Interviewer: What surface does this antibody Fv cover?

Designer: A patch of helices and loops on a helix-turn-helix transcriptional regulator from Actinomycetes, where hydrophobic side chains lie among mostly acidic ones. Every structure and outcome here is a prediction, with no measurement behind it.

Interviewer: The target sequence is: MPTETTSTRAPSGARSLEHPDRADIRLADVLHALADPMRLRIVRVLAAAEGELNCADIELPVSKSTCTHHFRVLREHGVIHQLYRGTAKMNGLRRDDLEELFPGLIDSVLRAADLQADRLGEE

The starting Fv is: VH: QVQLVESGGGVVQPGRSLRLSCAASGFTFSDYDMHWVRQTTGKGLEWVAIIRPRRDKKYYADSVKGRLTISRDNSKNTLYLQMNSLRVEDTALYYCARGPEYIPFLKQKIEIWGQGTMVTVSS VL: DIQMTQSPSTLSASVGDRVTITCRASQSISTYLAWYQQKPGKAPNLLIYKASNLQSGVPSRFSGSGSGTEFTLTISSLQPDDFATYYCQQYNNGYTFGQGTRVEIK

Here is the predicted structure of the unmutated complex.
Amino acid sequence: MPTETTSTRAPSGARSLEHPDRADIRLADVLHALADPMRLRIVRVLAAAEGELNCADIELPVSKSTCTHHFRVLREHGVIHQLYRGTAKMNGLRRDDLEELFPGLIDSVLRAADLQADRLGEE
Amino acid sequence: QVQLVESGGGVVQPGRSLRLSCAASGFTFSDYDMHWVRQTTGKGLEWVAIIRPRRDKKYYADSVKGRLTISRDNSKNTLYLQMNSLRVEDTALYYCARGPEYIPFLKQKIEIWGQGTMVTVSS
Amino acid sequence: DIQMTQSPSTLSASVGDRVTITCRASQSISTYLAWYQQKPGKAPNLLIYKASNLQSGVPSRFSGSGSGTEFTLTISSLQPDDFATYYCQQYNNGYTFGQGTRVEIK
């Protein structure tokens, strides 16, 4: 079932994935979605990459089913947009939506993640 | 325009050491993955090592671990390959190469190559 | 270690021919496959990345396809500038090159 999304959304194919409309995205849901080390990694990669990525593009030390779960949480909480291209799910950060609703939030989280990685000697 | 210029190749005896340099220009050197790749007529192209921007994380081909060391000096825009305990099979044309701008956890292509510097290891 | 095998090792062709080179991986590499062209005395030059993406500045007669373990580089109409050695390279786990395919004038 299609949902209301931003006016720039491309037409969905034969398979459709449920996303909250921009107006329905809640701050607490976004913060919950970001509060996991694997989901934070996914968002950092999506924010830095040009274009869309699938799960296999991102180096995550988790099972395929765990990877699918993390992307579903990000999608259902309004952090990413997912769509099918053939058999692959392609993912992009809903940056314009999140910036409109929560100015500066994503950039602050990403900056904080980079500072923490430097302090702790991590990627 | 991006340039990578290798130097420091030469003829050396087995068991000796040699240091290769690669002078980089035309890009923000500190933001990019850097590689060494070597080529022989017998074995073709063989990847040797990568150094990543953050924390100078280094990875090596099994064939060279413990003998060859990749390093970088961002203040001089220079990549290095320290080659110790050289063997005849290390004889090759050594290329400096650059990946795209570094993104953590993302698998990345090799984009740009220098012209190579020749290392010959013989009695 | 992921092994990459190209076929054929050498290919003779004429200007205007459609040329196809195959690359097989010893295990799945998803789409993390690059193709390089190398002319004698020159460095390799990137043609295709992520199996099918054309690198900027590469002529559109070059195309790539495949996923998993089987990949193909196609030159739709061979030009004089295309006589060279072609290498595939996986970057799914580490970096491994195929042995090369030399494309020669018939």
């Amino acid at each position: 079932m299609p949902t209301e999304t931003t006016s720039t959304r491309a037409p969905s194919g034969a398979r459709s994935l449920e996303h909250p409309d921009r107006a329905d995205i809640r701050l607490a849901d976004v913060l919950h979605a970001l509060a996991d080390p694997m989901r934070l990694r996914i968002v950092r990669v999506l924010a830095a990459a040009e274009g869309e990525l699938n799960c296999a593009d991102i180096e995550l030390p988790v099972s395929k089913s765990t990877c699918t779960h993390h992307f579903r949480v990000l999608r259902e909480h309004g952090v990413i947009h997912q769509l099918y291209r053939g058999t692959a799910k392609m993912n992009g950060l809903r940056r314009d939506d999140l910036e409109e609703l929560f100015p500066g939030l994503i950039d602050s989280v990403l900056r904080a993640a980079d500072l923490q990685a430097d302090r702790l000697g991590e990627e | 325009q991006v340039q990578l210029v290798e130097s420091g190749g030469g003829v050396v005896q087995p068991g000796r050491s040699l240091r290769l340099s690669c002078a980089a220009s035309g890009f923000t050197f500190s933001d990019y993955d850097m590689h060494w790749v070597r080529q022989t007529t017998g074995k073709g192209l063989e990847w040797v090592a990568i150094i990543r921007p953050r924390r100078d994380k280094k990875y090596y081909a099994d064939s060279v671990k413990g003998r060859l060391t990749i390093s970088r000096d961002n203040s001089k825009n220079t990549l290095y390959l320290q080659m110790n305990s050289l063997r005849v099979e290390d004889t090759a044309l050594y290329y400096c190469a650059r990946g795209p701008e570094y993104i953590p956890f993302l698998k990345q292509k090799i984009e740009i190559w220098g012209q190579g510097t020749m290392v010959t290891v013989s009695s | 270690d992921i092994q990459m095998t190209q076929s054929p090792s050498t290919l003779s062709a004429s200007v205007g021919d459609r040329v196809t080179i195959t690359c097989r991986a010893s295990q799945s590499i998803s789409t993390y496959l690059a193709w390089y062209q190398q002319k004698p005395g020159k460095a390799p030059n990137l043609l295709i990345y992520k199996a099918s993406n054309l690198q900027s500045g590469v002529p559109s007669r070059f195309s790539g396809s495949g996923s998993g373990t089987e990949f193909t580089l196609t030159i739709s109409s061979l030009q004089p500038d295309d006589f060279a050695t072609y290498y595939c390279q996986q970057y799914n786990n580490g970096y491994t090159f195929g042995q090369g395919t030399r494309v020669e004038i018939k």

Numbering runs sequentially along each chain. H: and L: mark the antibody's heavy and light chains, and target residues have no prefix. Does H:p.Pro104Trp, in CDR-H3, gain binding?

Designer: No, it is predicted to lose heavily. H:Pro104 only grazes Val45 and Glu123, and with tryptophan no reliable binding mode emerges. The bulky ring may not fit.

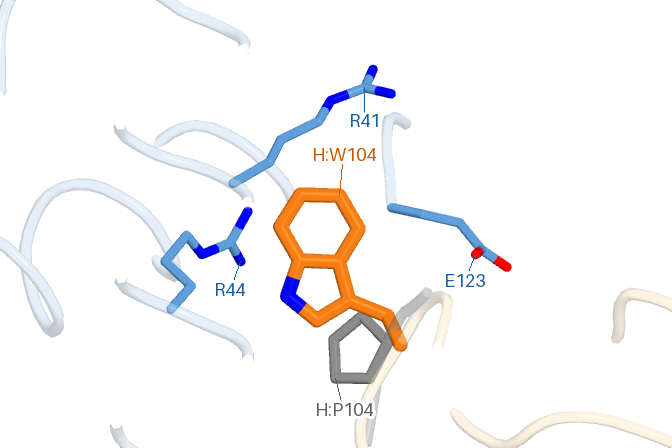
H:p.Pro104Trp, with the old side chain gray, the new one orange, and target residues Arg41, Arg44 and Glu123 blue. Dashes in these pictures mark polar contacts in a single prediction; the text goes by what most predictions agree on, which may be fewer bonds.

Interviewer: Is H:p.Phe105Arg a stronger binder, a weaker one, or unchanged?

Designer: A far weaker one, as modelled. H:Phe105 rests against Arg41, Val45 and Glu123, and its backbone hydrogen-bonds to that of Glu59. The variant cannot be placed confidently; arginine probably sacrifices aromatic packing and repels Arg41.

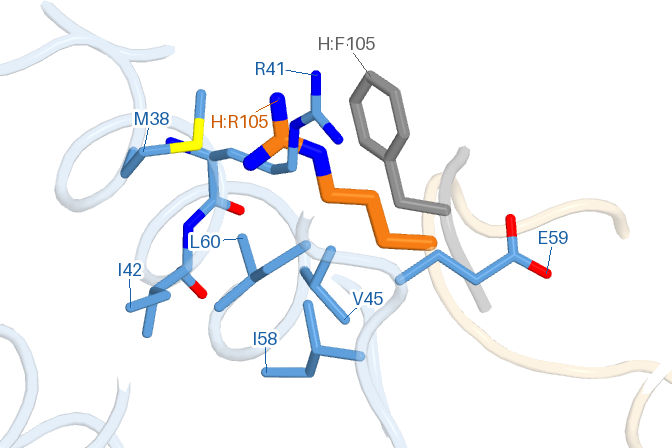
H:p.Phe105Arg overlaid on the earlier pose, with Arg41, Val45 and Glu59.

Interviewer: Stronger or weaker for L:p.Ser30Ala, in CDR-L1?

Designer: Neither; predicted binding is about equal. A faint contact with Ala56 disappears, while H:Pro104 settles against Glu123. The starting Fv remains the working design.

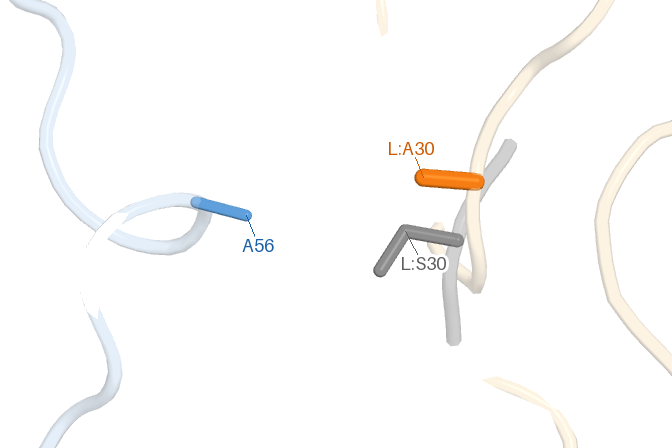
L:p.Ser30Ala beside Ala56.

Interviewer: What do H:p.Asp31Ser and H:p.Pro104Ala together do to affinity?

Designer: They raise predicted affinity, and both enter the working design. The contacts don't explain why: H:31, in CDR-H1, has no steady contact either way, and H:Ala104 grazes Val45 and Glu123 as proline does. Neither mutation can take sole credit.

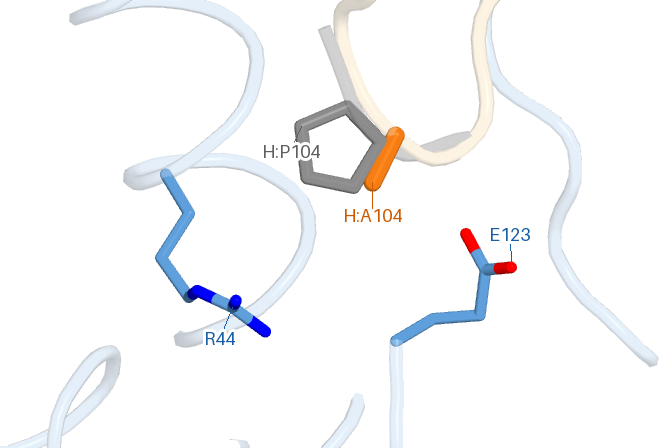
H:p.Pro104Ala with Arg44 and Glu123.

Interviewer: Does H:p.Arg55Glu with L:p.Lys50Arg raise, lower or preserve binding?

Designer: It sharply lowers computed binding, leaving no dependable pose. In CDR-H2, H:Arg55 forms a salt bridge with Asp118 and hydrogen-bonds to the backbones of Ala117, Asp118 and Glu122. In CDR-L2, L:Lys50 pairs with Asp57. Glutamate facing Asp118 is a plausible cause, though the mutations aren't separated.

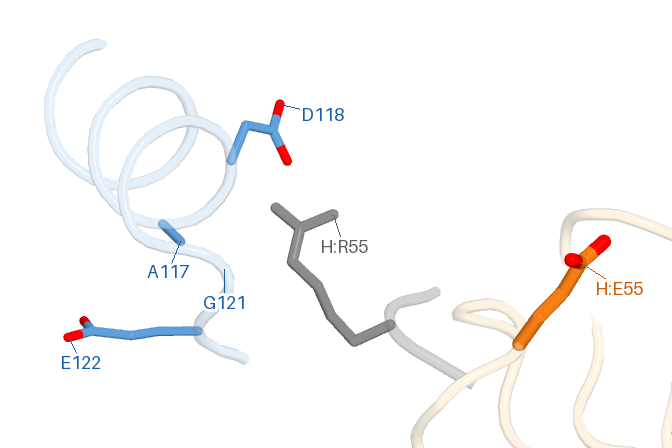
H:p.Arg55Glu overlaid on the earlier pose, with Ala117, Asp118, Gly121 and Glu122.

Interviewer: Is H:p.Leu106Arg a gain-of-binding mutation?

Designer: No, a large loss is predicted. H:Leu106, in CDR-H3, nestles against Val45, Leu53 and Asp57. The arginine design has no convincing pose, perhaps because burying charge against valine and leucine is costly.

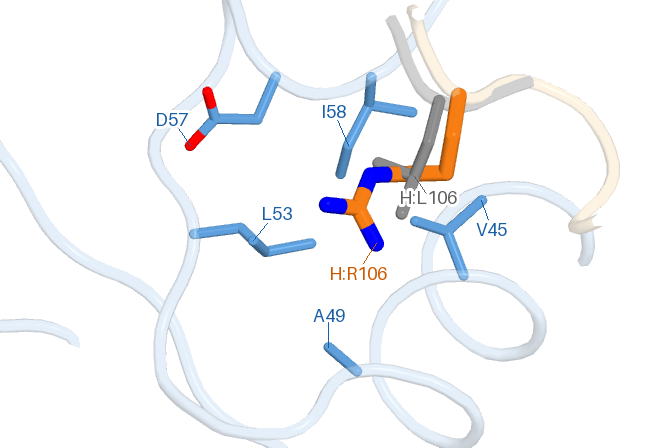
H:p.Leu106Arg with Val45, Leu53 and Asp57.

Interviewer: How would you class H:p.Phe105Leu plus H:p.Leu106Glu?

Designer: As a much weaker predicted binder, with uncertain placement. It removes the ring lying against Arg41 and Val45 and brings an acid toward Leu53 and Asp57. Either change could hurt.

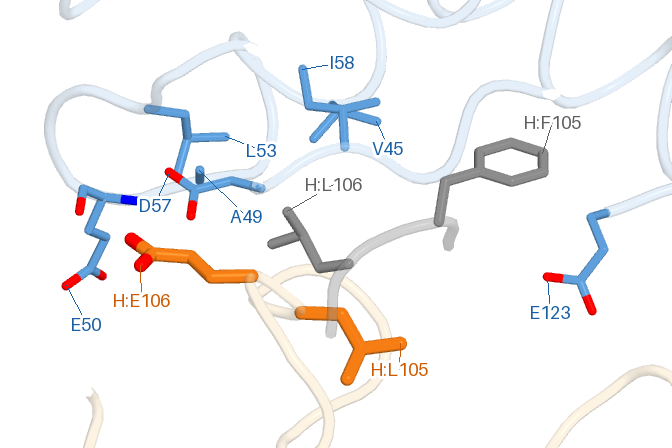
H:p.Phe105Leu and H:p.Leu106Glu overlaid on the earlier pose, with Val45, Leu53 and Asp57.

Interviewer: And H:p.Leu106Phe, stronger or weaker?

Designer: Far weaker in the prediction, with no trustworthy pose. Phenylalanine is still hydrophobic, so the site by Val45 and Leu53 seems to need leucine's size and shape too.

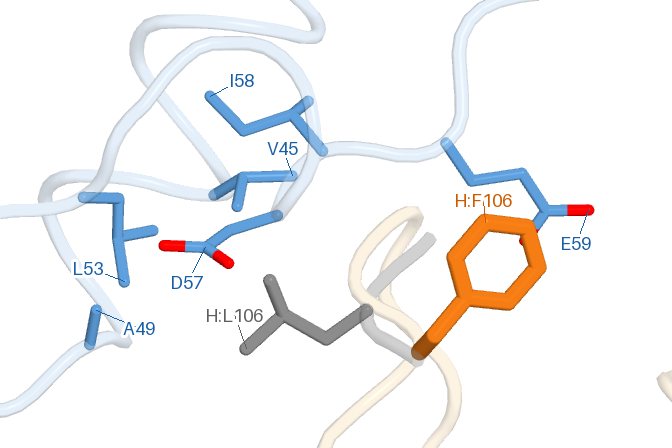
H:p.Leu106Phe with Val45, Leu53 and Asp57.

Interviewer: Tell me what L:p.Tyr32Arg does to affinity.

Designer: It leaves expected affinity about unchanged and isn't kept. In CDR-L1, L:Tyr32 lies against Asp57, hydrogen-bonding to its side chain and backbone. Arginine instead contacts Ala56 and bonds to its backbone, apparently an even trade.

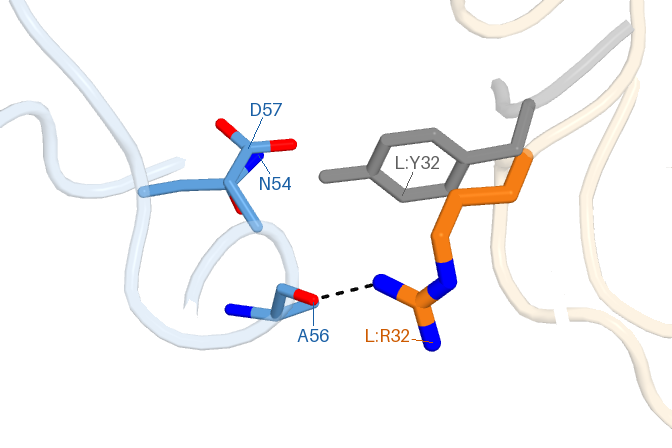
L:p.Tyr32Arg with Asn54, Ala56 and Asp57.

Interviewer: Is binding raised, lowered or preserved by H:p.Arg55Ile with H:p.Phe105Leu?

Designer: Greatly lowered, as computed, and the pose is unresolved. Isoleucine cannot form the Asp118 salt bridge, and leucine offers Arg41 less surface than phenylalanine. Their separate effects are unknown.

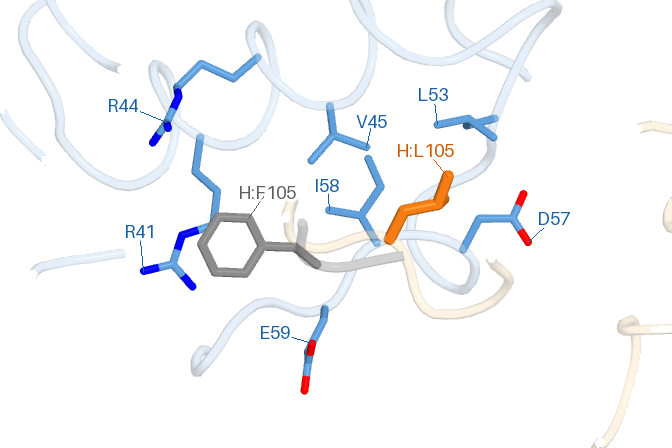
H:p.Phe105Leu with Arg41, Val45 and Glu59.

Interviewer: Does H:p.Lys109Tyr with L:p.Asn93Ser count as a gain?

Designer: No, predicted binding falls steeply, without a credible pose. Neither original residue, in CDR-H3 and CDR-L3 respectively, steadily touches the target, so the contacts offer no explanation.

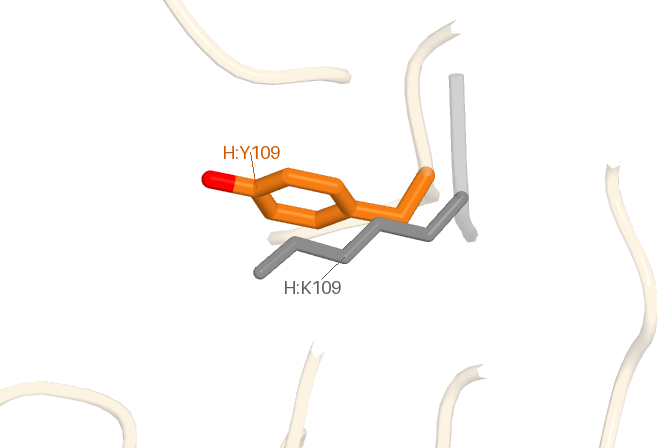
H:p.Lys109Tyr, with no target residue near enough to draw.

Interviewer: Where does H:p.Ala104Val belong: stronger, weaker or no change?

Designer: Much weaker, by prediction. Alanine just brushes Val45 and Glu123, yet valine leaves the complex poorly defined. Since proline is accommodated and tryptophan isn't, bulk or branching near the backbone may disturb this loop.

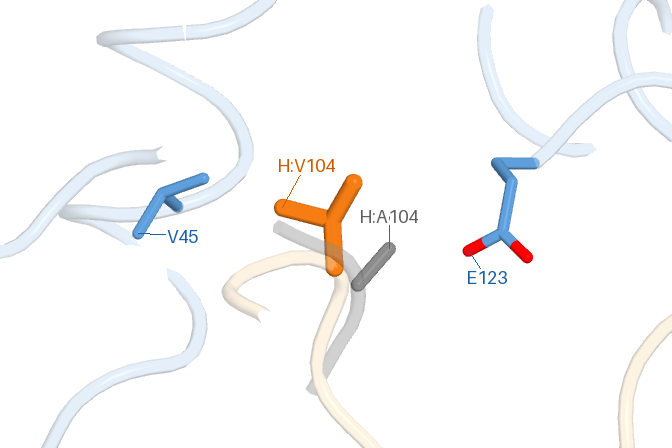
H:p.Ala104Val overlaid on the earlier pose, with Val45 and Glu123.

Interviewer: Which word fits L:p.Ser30Asp, stronger or weaker?

Designer: Stronger, as modelled, and it joins the working design. Serine has no steady contact here, while aspartate skims Ala56. Elsewhere, H:Lys57 gains a hydrogen bond to the Gly121 backbone, and H:Lys107 gains contact with Ala56 and a backbone-to-backbone bond with Asp57, although H:Arg55 stops packing against Gly121. The benefit may therefore be indirect.

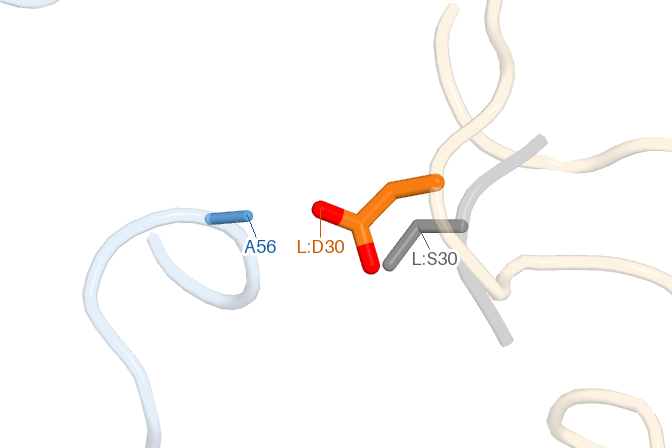
L:p.Ser30Asp beside Ala56.

Interviewer: What happens to affinity with H:p.Ile103Phe?

Designer: It is predicted to drop a long way. H:Ile103, in CDR-H3, sits against Ala48 and Ala49. No reliable pose survives, suggesting that this close approach leaves little room for a rigid ring.

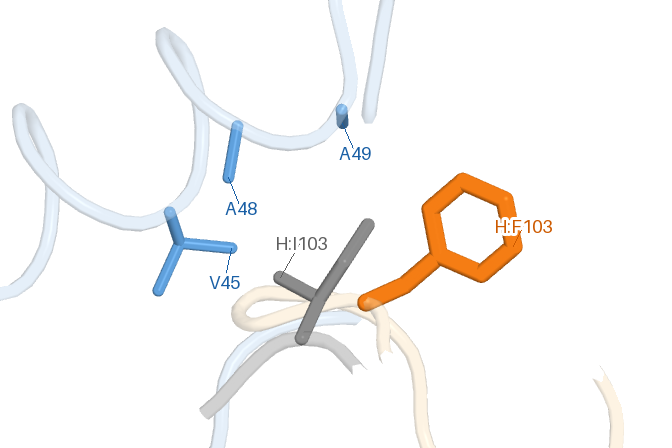
H:p.Ile103Phe overlaid on the earlier pose, with Val45, Ala48 and Ala49.

Interviewer: Do H:p.Ile103Thr and H:p.Leu106His together raise, lower or preserve binding?

Designer: They lower modelled binding severely, with no settled pose. Both put polar groups at largely hydrophobic contacts, by Ala48 and Ala49 and by Val45 and Leu53. That probably spoils packing, though neither is tested alone.

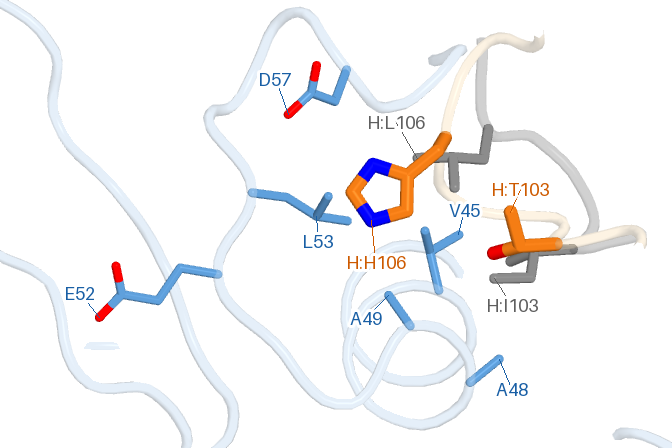
H:p.Ile103Thr and H:p.Leu106His overlaid on the earlier pose, with Val45, Ala48, Ala49 and Leu53.

Interviewer: Should H:p.Lys107Asn be considered a gain?

Designer: No, the expected loss is large, and the pose becomes uncertain. H:Lys107 hydrogen-bonds to the Ala56 and Asp57 backbones and lies along both residues and Glu59. Shorter, neutral asparagine presumably lacks the reach and charge for this acidic stretch.

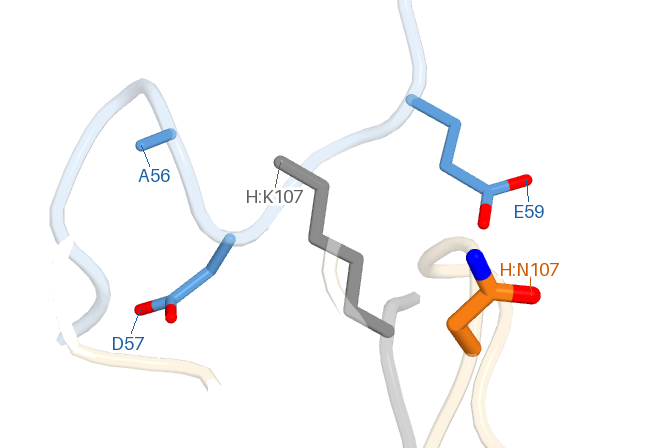
H:p.Lys107Asn overlaid on the earlier pose, with Ala56, Asp57 and Glu59.

Interviewer: Sort L:p.Tyr32Leu: stronger, weaker or no change?

Designer: A far stronger predicted binder, which becomes the working design. Leucine keeps the Ala56 contact but gives up tyrosine's packing with Asp57 and hydrogen bonds to Asn54 and Asp57. L:Asp30 now presses against Ala56, while H:Lys107 loses its packing there, H:Phe105 leaves Val45, and H:Lys57 loses its Gly121 bond. These contacts don't readily explain the gain. A compact nonpolar residue may suit Ala56 better than tyrosine or arginine does.

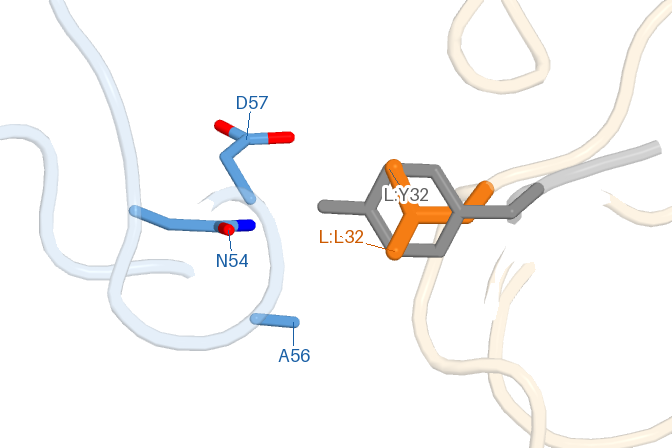
L:p.Tyr32Leu with Asn54, Ala56 and Asp57.

Interviewer: Which design is best overall?

Designer: The one carrying H:p.Asp31Ser, H:p.Pro104Ala, L:p.Ser30Asp and L:p.Tyr32Leu. It is predicted to bind far better than the start, with a confidently modelled interface.

Its sequence is: VH: QVQLVESGGGVVQPGRSLRLSCAASGFTFSSYDMHWVRQTTGKGLEWVAIIRPRRDKKYYADSVKGRLTISRDNSKNTLYLQMNSLRVEDTALYYCARGPEYIAFLKQKIEIWGQGTMVTVSS VL: DIQMTQSPSTLSASVGDRVTITCRASQSIDTLLAWYQQKPGKAPNLLIYKASNLQSGVPSRFSGSGSGTEFTLTISSLQPDDFATYYCQQYNNGYTFGQGTRVEIK

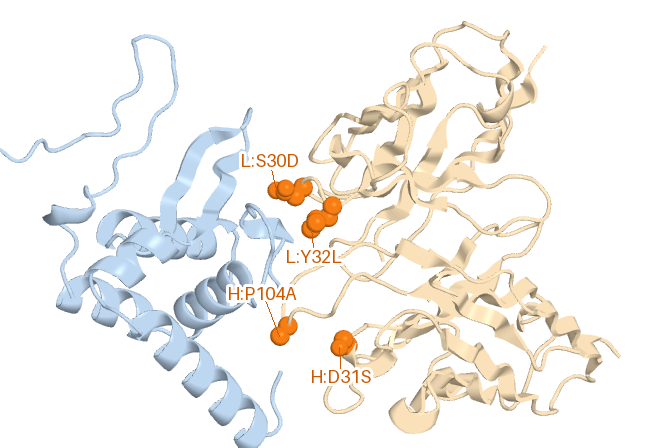
The final complex, with the target pale blue, the binder pale orange and the mutated side chains as orange spheres.

Interviewer: What does this target want from a binder?

Designer: The predictions favor a closely fitted hydrophobic CDR-H3: H:Ile103 on Ala48 and Ala49, aromatic H:Phe105 on Arg41 and Glu123, and H:Leu106 on Val45 and Leu53, with a small residue at H:104.

Around it, they favor positive side chains facing acids. H:Arg52 pairs with Glu59 and Glu123, H:Arg54 and H:Arg55 with Asp118, and L:Lys50 with Asp57, while H:Lys107 lies along Asp57 and Glu59. Of these, only H:Lys107 is tested alone. Beside Ala56, they prefer leucine at L:32 and aspartate at L:30, which also hydrogen-bonds to Asn54 in the final design.

They argue against added bulk at H:103, H:104 or H:106, charge at H:105 or H:106, and stripping positive charge from the residues that face the target's acids.